User: The target is a NUDIX family hydrolase from the Microgenomates group, possibly a single domain of the protein: MDKYQKVAVHAYIKSDDGKFLVTKRSPINDFLPNFFDIPGGTVEFGEDPKEALKREIFEETGLEVKIERPIYIYSEVQKEERHQIWIIYECEFKGGEIKLNPEEHNEYKWVDSKEAQKLPKIIFLEELLKYFNELQSK

The starting design is a 73-residue minibinder: QEEEDSGENYTKEEVLQILLQGQRAMYRLDKDDPLFKQFNQLGYDLIENPNTPAAKILIQQIRKALEEEAARR

Modelled complex:
Amino acid sequence: MDKYQKVAVHAYIKSDDGKFLVTKRSPINDFLPNFFDIPGGTVEFGEDPKEALKREIFEETGLEVKIERPIYIYSEVQKEERHQIWIIYECEFKGGEIKLNPEEHNEYKWVDSKEAQKLPKIIFLEELLKYFNELQSK
Amino acid sequence: QEEEDSGENYTKEEVLQILLQGQRAMYRLDKDDPLFKQFNQLGYDLIENPNTPAAKILIQQIRKALEEEAARR
């Protein structure tokens, strides 16, 4: 009963100018406060991953976006107990006003890769950006 | 090899890399672990103020935890 998997989905939301949306984790978060993240969250039992992603994006940002495709998978084992899997989808920003819940995220930015490289950020976002760099060099 | 006696200052870039990679070690820790708590409470602030005595001790502890995590792989 002690080992299990958990799945989260996150959105790499691109704008027309080559930037993407990052959000800053609230100072009161119990893990990695003030680190930059991208919108997303847990896929609930029985929930479709794309529906989970639409729900989390709307809850966290108020946006409705076009979900394109999964582009990256990252995982870590936590406390020798939970195998956390993150699935990152490419999404397109379709306009609209961003409205954050400041208890969860208190800031947002549109950044390019160079700007993002300088931010303290969630590890799977760092790994995604490294993957993009590898693709461009090949 | 012990890092606490260096007396040398950290750059913002070095601290950023330590914090990015240090997450791997934090995932292995219980939420009640003192290092986990310090990482959450002080980690972001280290980027702006990495060279106080307290900051240097925390950075050294994070680096040691990373070395131990890497040895498990």

Where does it sit?

Advisor: Its first two helices cover a site that includes the target's stretch from Asp30 to Phe35, the strand and loop from Tyr74 to Glu80, and the segment from Gln117 to Lys130. Hydrophobic side chains such as the target's Phe31, Leu32, Pro120 and Ile123 lie among charged ones. All structures and binding effects here are computed estimates, untested by experiment.

User: What happens with isoleucine 47 to methionine, in the binder's second helix?

Advisor: The prediction is about unchanged, so the starting sequence remains the working design. Both side chains rest against the target's Pro120, suggesting that either hydrophobic shape suits this spot.

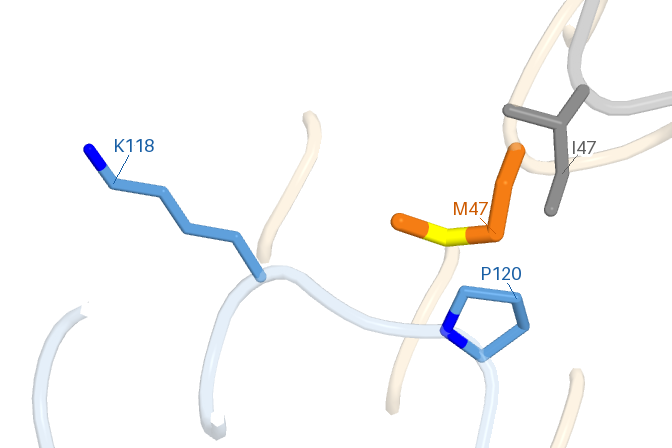
Isoleucine 47 to methionine near target Lys118 and Pro120, with the old side chain gray, the new one orange and target residues blue. Throughout, dashed lines are the polar contacts of just the one model drawn; the description keeps to bonds found in a majority of the models.

User: And glutamine 23 to arginine, in the first helix?

Advisor: That is expected to hurt badly. Gln23 fits against the target's Leu32, Ile122 and Ile123 and hydrogen-bonds to the backbone of Lys121 and Ile123. The arginine candidate cannot be placed reliably, perhaps because a longer, charged side chain cannot reproduce that fit.

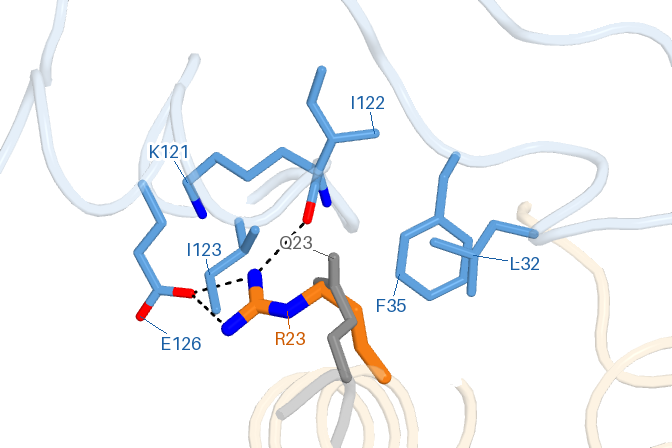
Glutamine 23 to arginine, with target Leu32, Lys121, Ile122 and Ile123.

User: What about methionine 26 to leucine, on the same helix?

Advisor: It scores about level with the working design. Met26 has no consistent partner, while leucine reaches the target's Phe31, but the added contact brings no clear predicted gain.

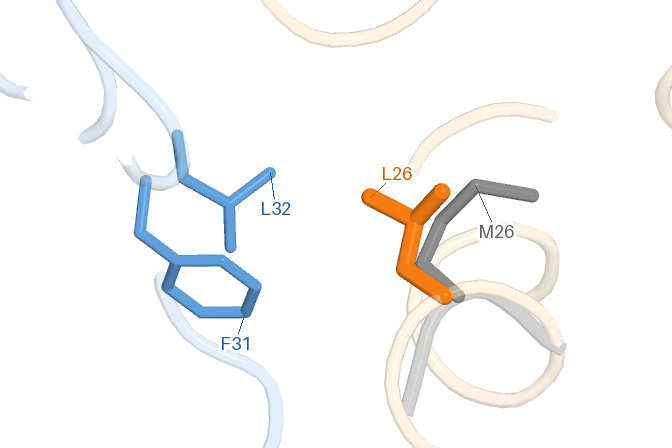
Methionine 26 to leucine, with target Phe31 and Leu32.

User: Next door, tyrosine 27 to alanine?

Advisor: This candidate comes out ahead in the prediction and becomes the working design. Tyr27 lies against the target's Phe31, Glu76, Gln78, Trp86 and Ile123. Alanine gives all that up, keeping only the backbone hydrogen bond to target Lys79. Meanwhile, binder Leu20, Met26 and Tyr44 gain contacts with target Ile123, Leu32 and Phe35, respectively, though binder Leu16 and Arg24 lose some. Removing the ring may let the helices settle more comfortably.

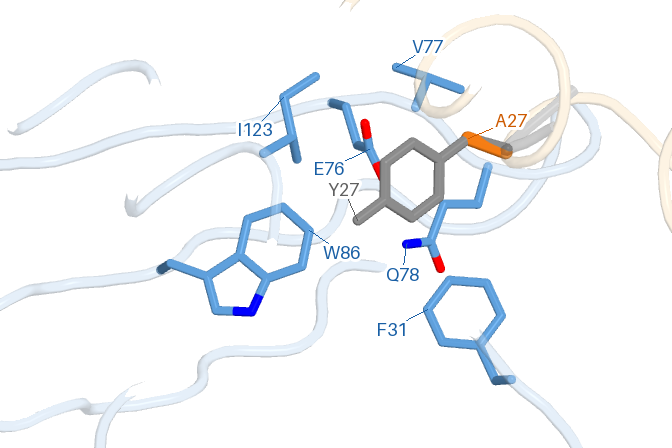
Tyrosine 27 to alanine, with target Phe31, Glu76, Gln78, Trp86 and Ile123.

User: How does phenylalanine 39 to leucine fare, in the second helix?

Advisor: The modelled interface deteriorates. Phe39 touches the target's Leu32 and Phe35, whereas leucine makes no lasting contact. It is still hydrophobic, but probably too short to reach that patch.

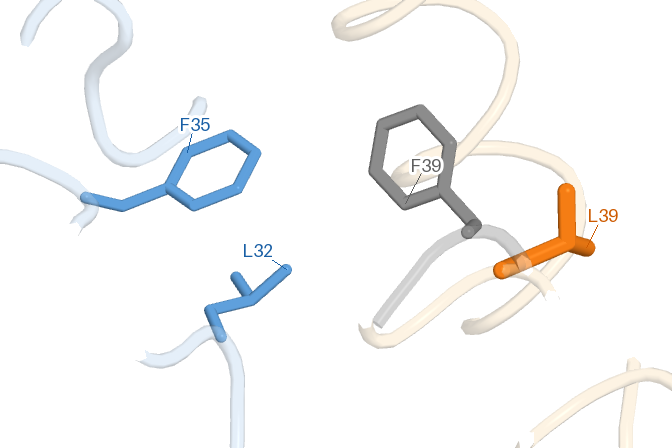
Phenylalanine 39 to leucine, with target Leu32 and Phe35.

User: And arginine 28 to lysine, in the first helix?

Advisor: The predicted effect is neutral, and arginine stays. In this comparison both side chains only graze the target's Lys79, so exchanging one positive charge for another alters little.

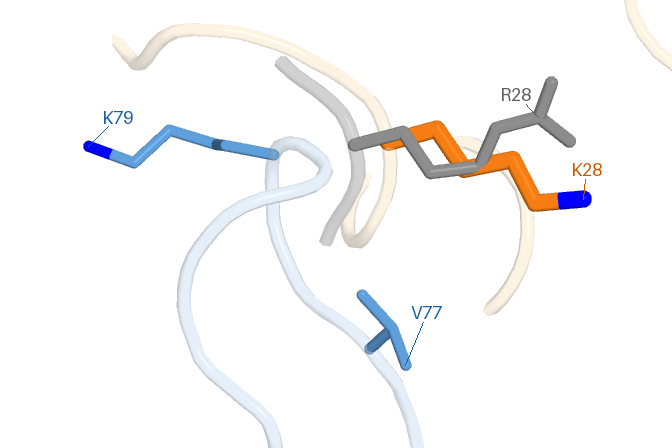
Arginine 28 to lysine, with target Val77 and Lys79.

User: What does asparagine 40 to tryptophan do in the second helix?

Advisor: It scores far below the working design. Asn40 hydrogen-bonds to the backbone of the target's Asp30 and Leu32 while nestling against Phe31 and Pro33. Tryptophan touches target Leu32 and Pro33 but loses those bonds. Its bulky ring seems a poor substitute for a small amide matched to the loop's backbone.

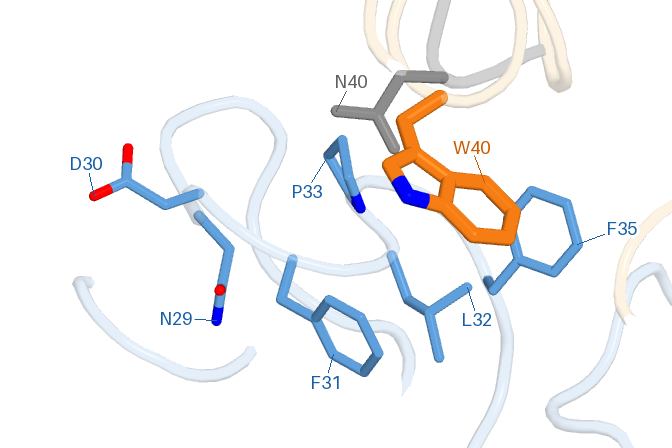
Asparagine 40 to tryptophan, with the target loop from Asp30 to Pro33.

User: One turn earlier, phenylalanine 36 to methionine?

Advisor: It comes out behind in the prediction. Either residue touches the target's Phe31, although binder Met26 loses target Leu32 after the edit. A flat aromatic ring may meet Phe31 better than a flexible chain does.

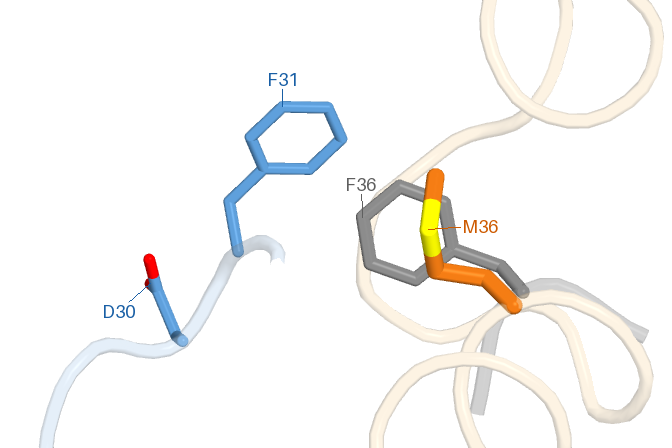
Phenylalanine 36 to methionine, with target Asp30 and Phe31.

User: And phenylalanine 36 to tyrosine?

Advisor: The modelled interface holds steady, so phenylalanine stays. Tyrosine keeps the contact with the target's Phe31, and its hydroxyl adds no bond to the target. Together with methionine, this points to a preference for an aromatic ring.

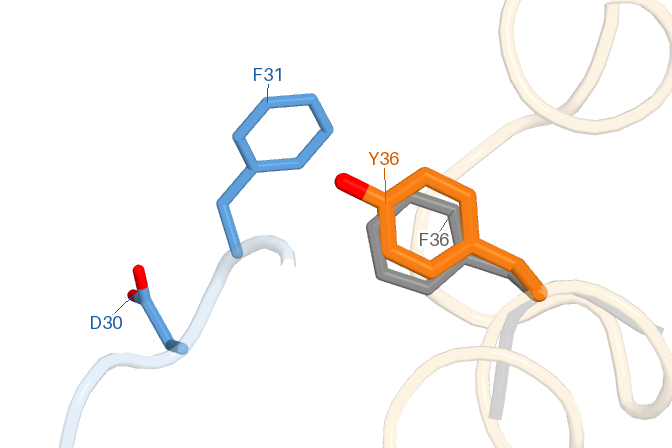
Phenylalanine 36 to tyrosine, with target Asp30 and Phe31.

User: Farther along that helix, tyrosine 44 to tryptophan?

Advisor: The predicted effect is negative. Tyr44 meets the target's Asn34, Phe35 and Pro120; tryptophan trades Phe35 for the target's Lys24 and Phe36. Binder Leu20, Met26 and Ile47 each lose a hydrophobic partner, so the larger ring may shift the surrounding fit.

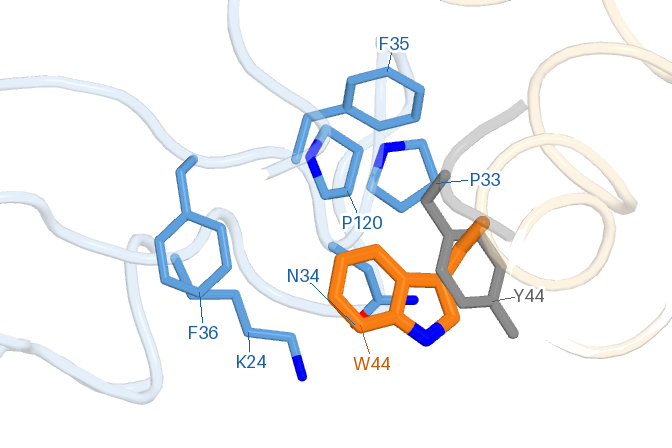
Tyrosine 44 to tryptophan, with target Lys24, Asn34, Phe35, Phe36 and Pro120.

User: What about isoleucine 47 to aspartate?

Advisor: The modelled interface deteriorates sharply. In the working design, Ile47 covers the target's Leu119 and Pro120. Aspartate hardly reaches Pro120, and binder Tyr44 loses that proline too. Since methionine is tolerated, the likely problem is a short, charged group facing a nonpolar surface.

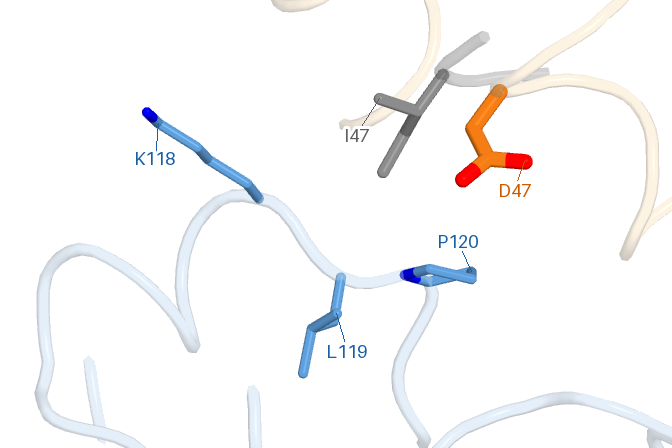
Isoleucine 47 to aspartate, with target Lys118, Leu119 and Pro120.

User: And phenylalanine 39 to arginine?

Advisor: This is expected to hurt severely. The candidate has no trustworthy docking position, so its contacts are unknown. It replaces the ring touching the target's Leu32 and Phe35 with a charged group, which presumably suits that greasy patch even less than leucine does.

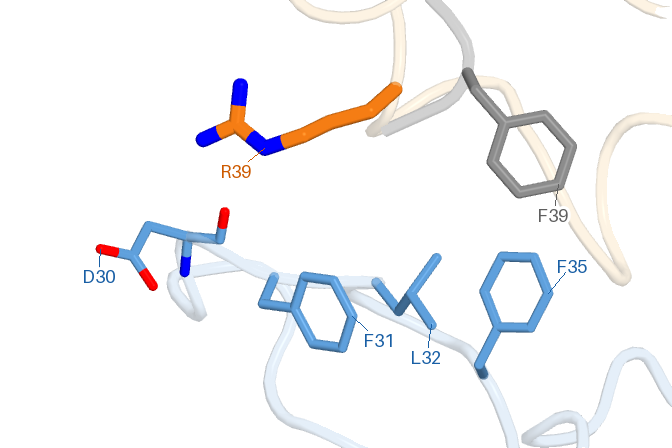
Phenylalanine 39 to arginine, laid onto the working design's pose, with target Leu32 and Phe35.

User: How about asparagine 40 to glutamine?

Advisor: It scores below the working design. Glutamine preserves the bonds to the backbone of target Asp30 and Leu32 and the contacts with Phe31 and Pro33, so the local contacts do not explain the drop. Binder Lys31 loses a salt bridge to target Asp30, and binder Leu20 loses target Glu126, hinting that the extra length nudges the binder.

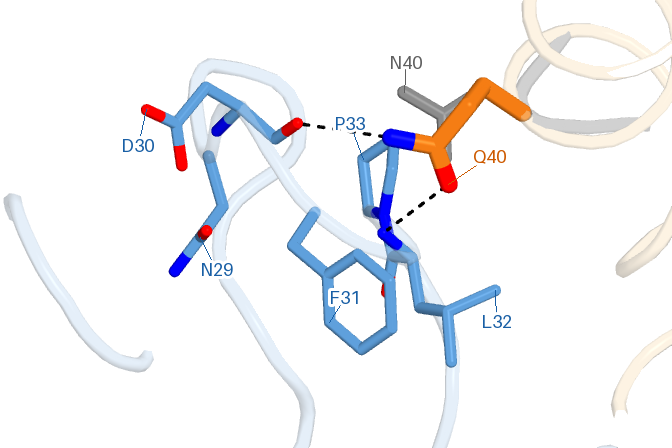
Asparagine 40 to glutamine, with the target loop from Asp30 to Pro33.

User: Back in the first helix, alanine 27 to aspartate?

Advisor: The candidate comes out far behind in the prediction. Aspartate hydrogen-bonds to the target's Gln78, but loses alanine's backbone bond to target Lys79 and puts a negative charge near target Glu76. Repulsion plausibly outweighs the new bond. Of the residues compared here, the small, neutral one fares best.

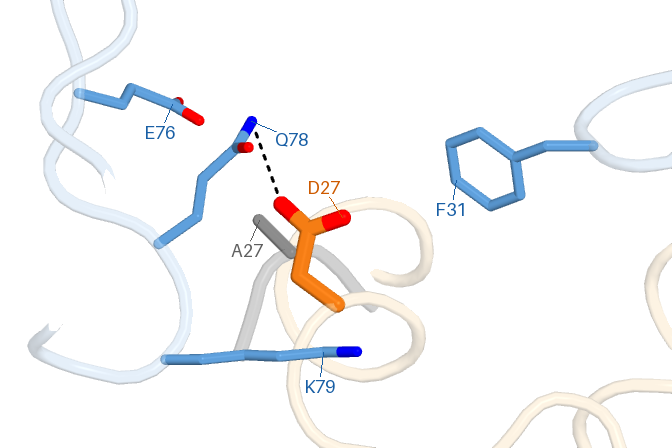
Alanine 27 to aspartate, with target Glu76, Gln78 and Lys79.

User: What happens with leucine 20 to alanine, on the same helix?

Advisor: It scores roughly the same, and leucine stays. Leu20 touches the target's Ile123 and Glu126, and alanine keeps only Glu126. Binder Leu16 gains contact with target Lys118, Leu119 and Pro120, which may offset losses here and elsewhere.

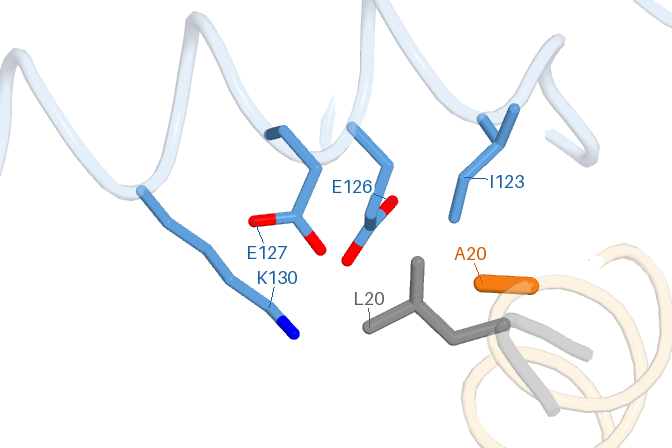
Leucine 20 to alanine, with target Ile123 and Glu126.

User: And glutamine 23 to leucine?

Advisor: The predicted effect is strongly negative. As with arginine, no dependable binding arrangement emerges. Leucine might suit the target's nearby Leu32 and Ile122, but cannot hydrogen-bond to the backbone of Lys121 and Ile123. Both results suggest a need for glutamine's combination of size and neutral polar tip.

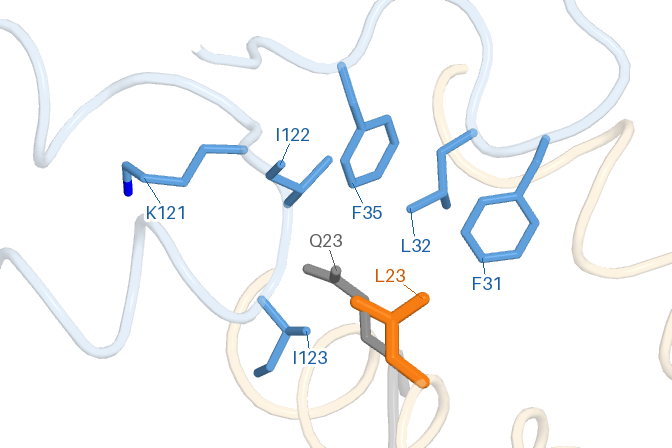
Glutamine 23 to leucine, with target Leu32, Lys121, Ile122 and Ile123.

User: What about leucine 20 to isoleucine?

Advisor: The modelled interface improves, and this becomes the working design, with Ala27 retained. Isoleucine keeps the target's Glu126 and loses Ile123, while binder Leu16 gains target Lys118, Leu119 and Pro120. Binder Phe39 and Tyr44 lose target Phe35. Alanine shows the same shifts at positions 16 and 20 without a predicted benefit, so the contacts leave the gain unexplained.

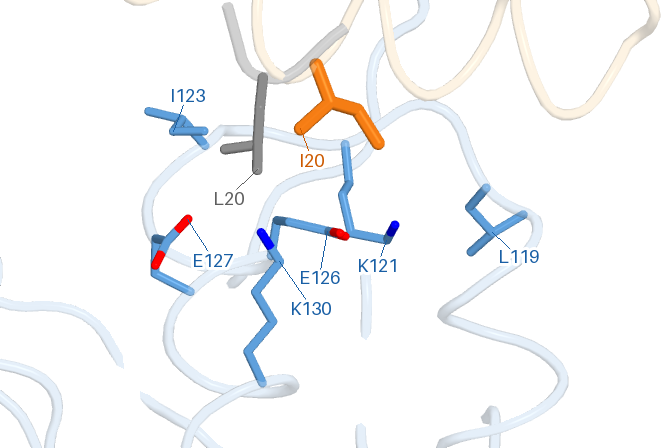
Leucine 20 to isoleucine, with target Ile123, Glu126 and Glu127.

User: And lysine 31 to arginine, in the loop between the first two helices?

Advisor: The predicted effect is negligible, so lysine stays. In this working design, binder Lys31 has no stable partner. Arginine reaches the target's Phe31 but also approaches the like charge of target Arg82, and the two effects may cancel.

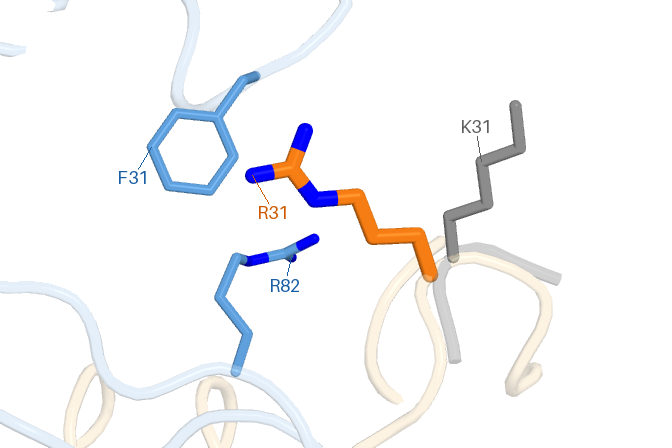
Lysine 31 to arginine, with target Phe31 and Arg82.

User: What does tyrosine 44 to glycine do?

Advisor: It comes out even in the prediction, and tyrosine stays. Here Tyr44 hydrogen-bonds to the target's Lys24 and touches Asn34 and Pro120. Glycine loses these but forms a backbone hydrogen bond with target Pro33. Binder Leu42 also bonds through backbone to target Asn34, and binder Asp45 forms a salt bridge with target Lys24. These may compensate, so the position appears to tolerate losing its ring better than enlarging it.

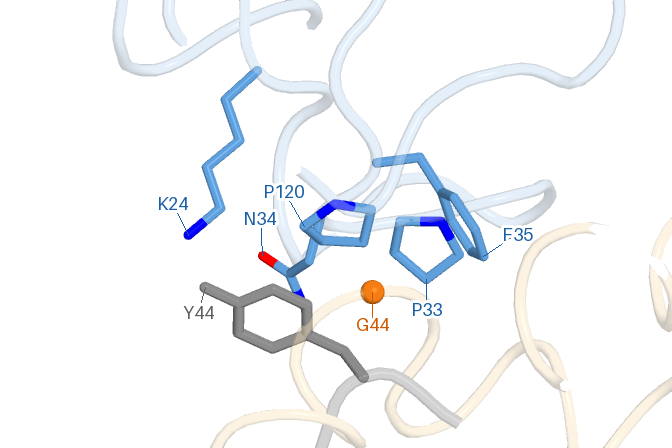
Tyrosine 44 to glycine, with target Lys24, Pro33, Asn34 and Pro120.

User: Which design is best overall?

Advisor: The one combining tyrosine 27 to alanine with leucine 20 to isoleucine. It scores above the start, and its interface is modelled with confidence.

Its sequence is: QEEEDSGENYTKEEVLQILIQGQRAMARLDKDDPLFKQFNQLGYDLIENPNTPAAKILIQQIRKALEEEAARR

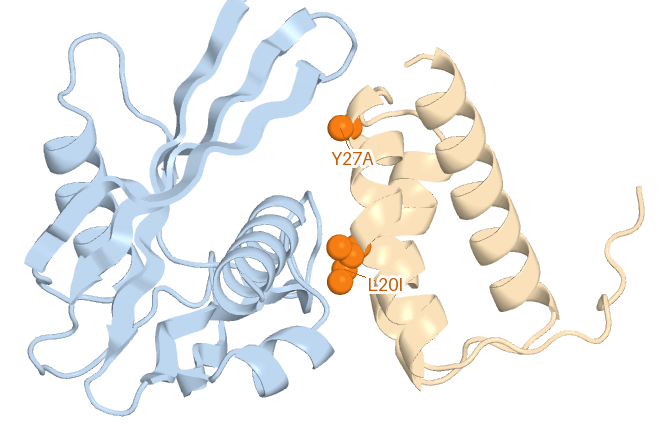
The final complex, with the target pale blue, the binder pale orange and the side chains that differ from the start as orange spheres.

User: So what does this target want from a binder?

Advisor: The predictions favor amides that reach the target's backbone: binder Gln23 for target Lys121 and Ile123, and binder Asn40 for target Asp30 and Leu32. Every replacement at these positions is expected to hurt, even the lengthening of asparagine to glutamine.

Around them, the predictions favor an aromatic ring at binder position 36 against target Phe31, phenylalanine at 39 against target Leu32, and a hydrophobic side chain at 47 against target Pro120. Small, neutral alanine is preferred at 27, and isoleucine at 20. The final model also has salt bridges from binder Arg24 to target Glu127 and from binder Arg28 and Arg72 to target Glu80, though their importance is not established. Binder positions 26, 28 and 31 tolerate the conservative edits examined.

The models argue against charge on the hydrophobic patches facing binder positions 39 and 47, an acid at 27 beside target Glu76, and tryptophan at 40 or 44. Extra contact alone is a poor guide to predicted binding on this surface, where a smaller side chain can match or outperform a larger one.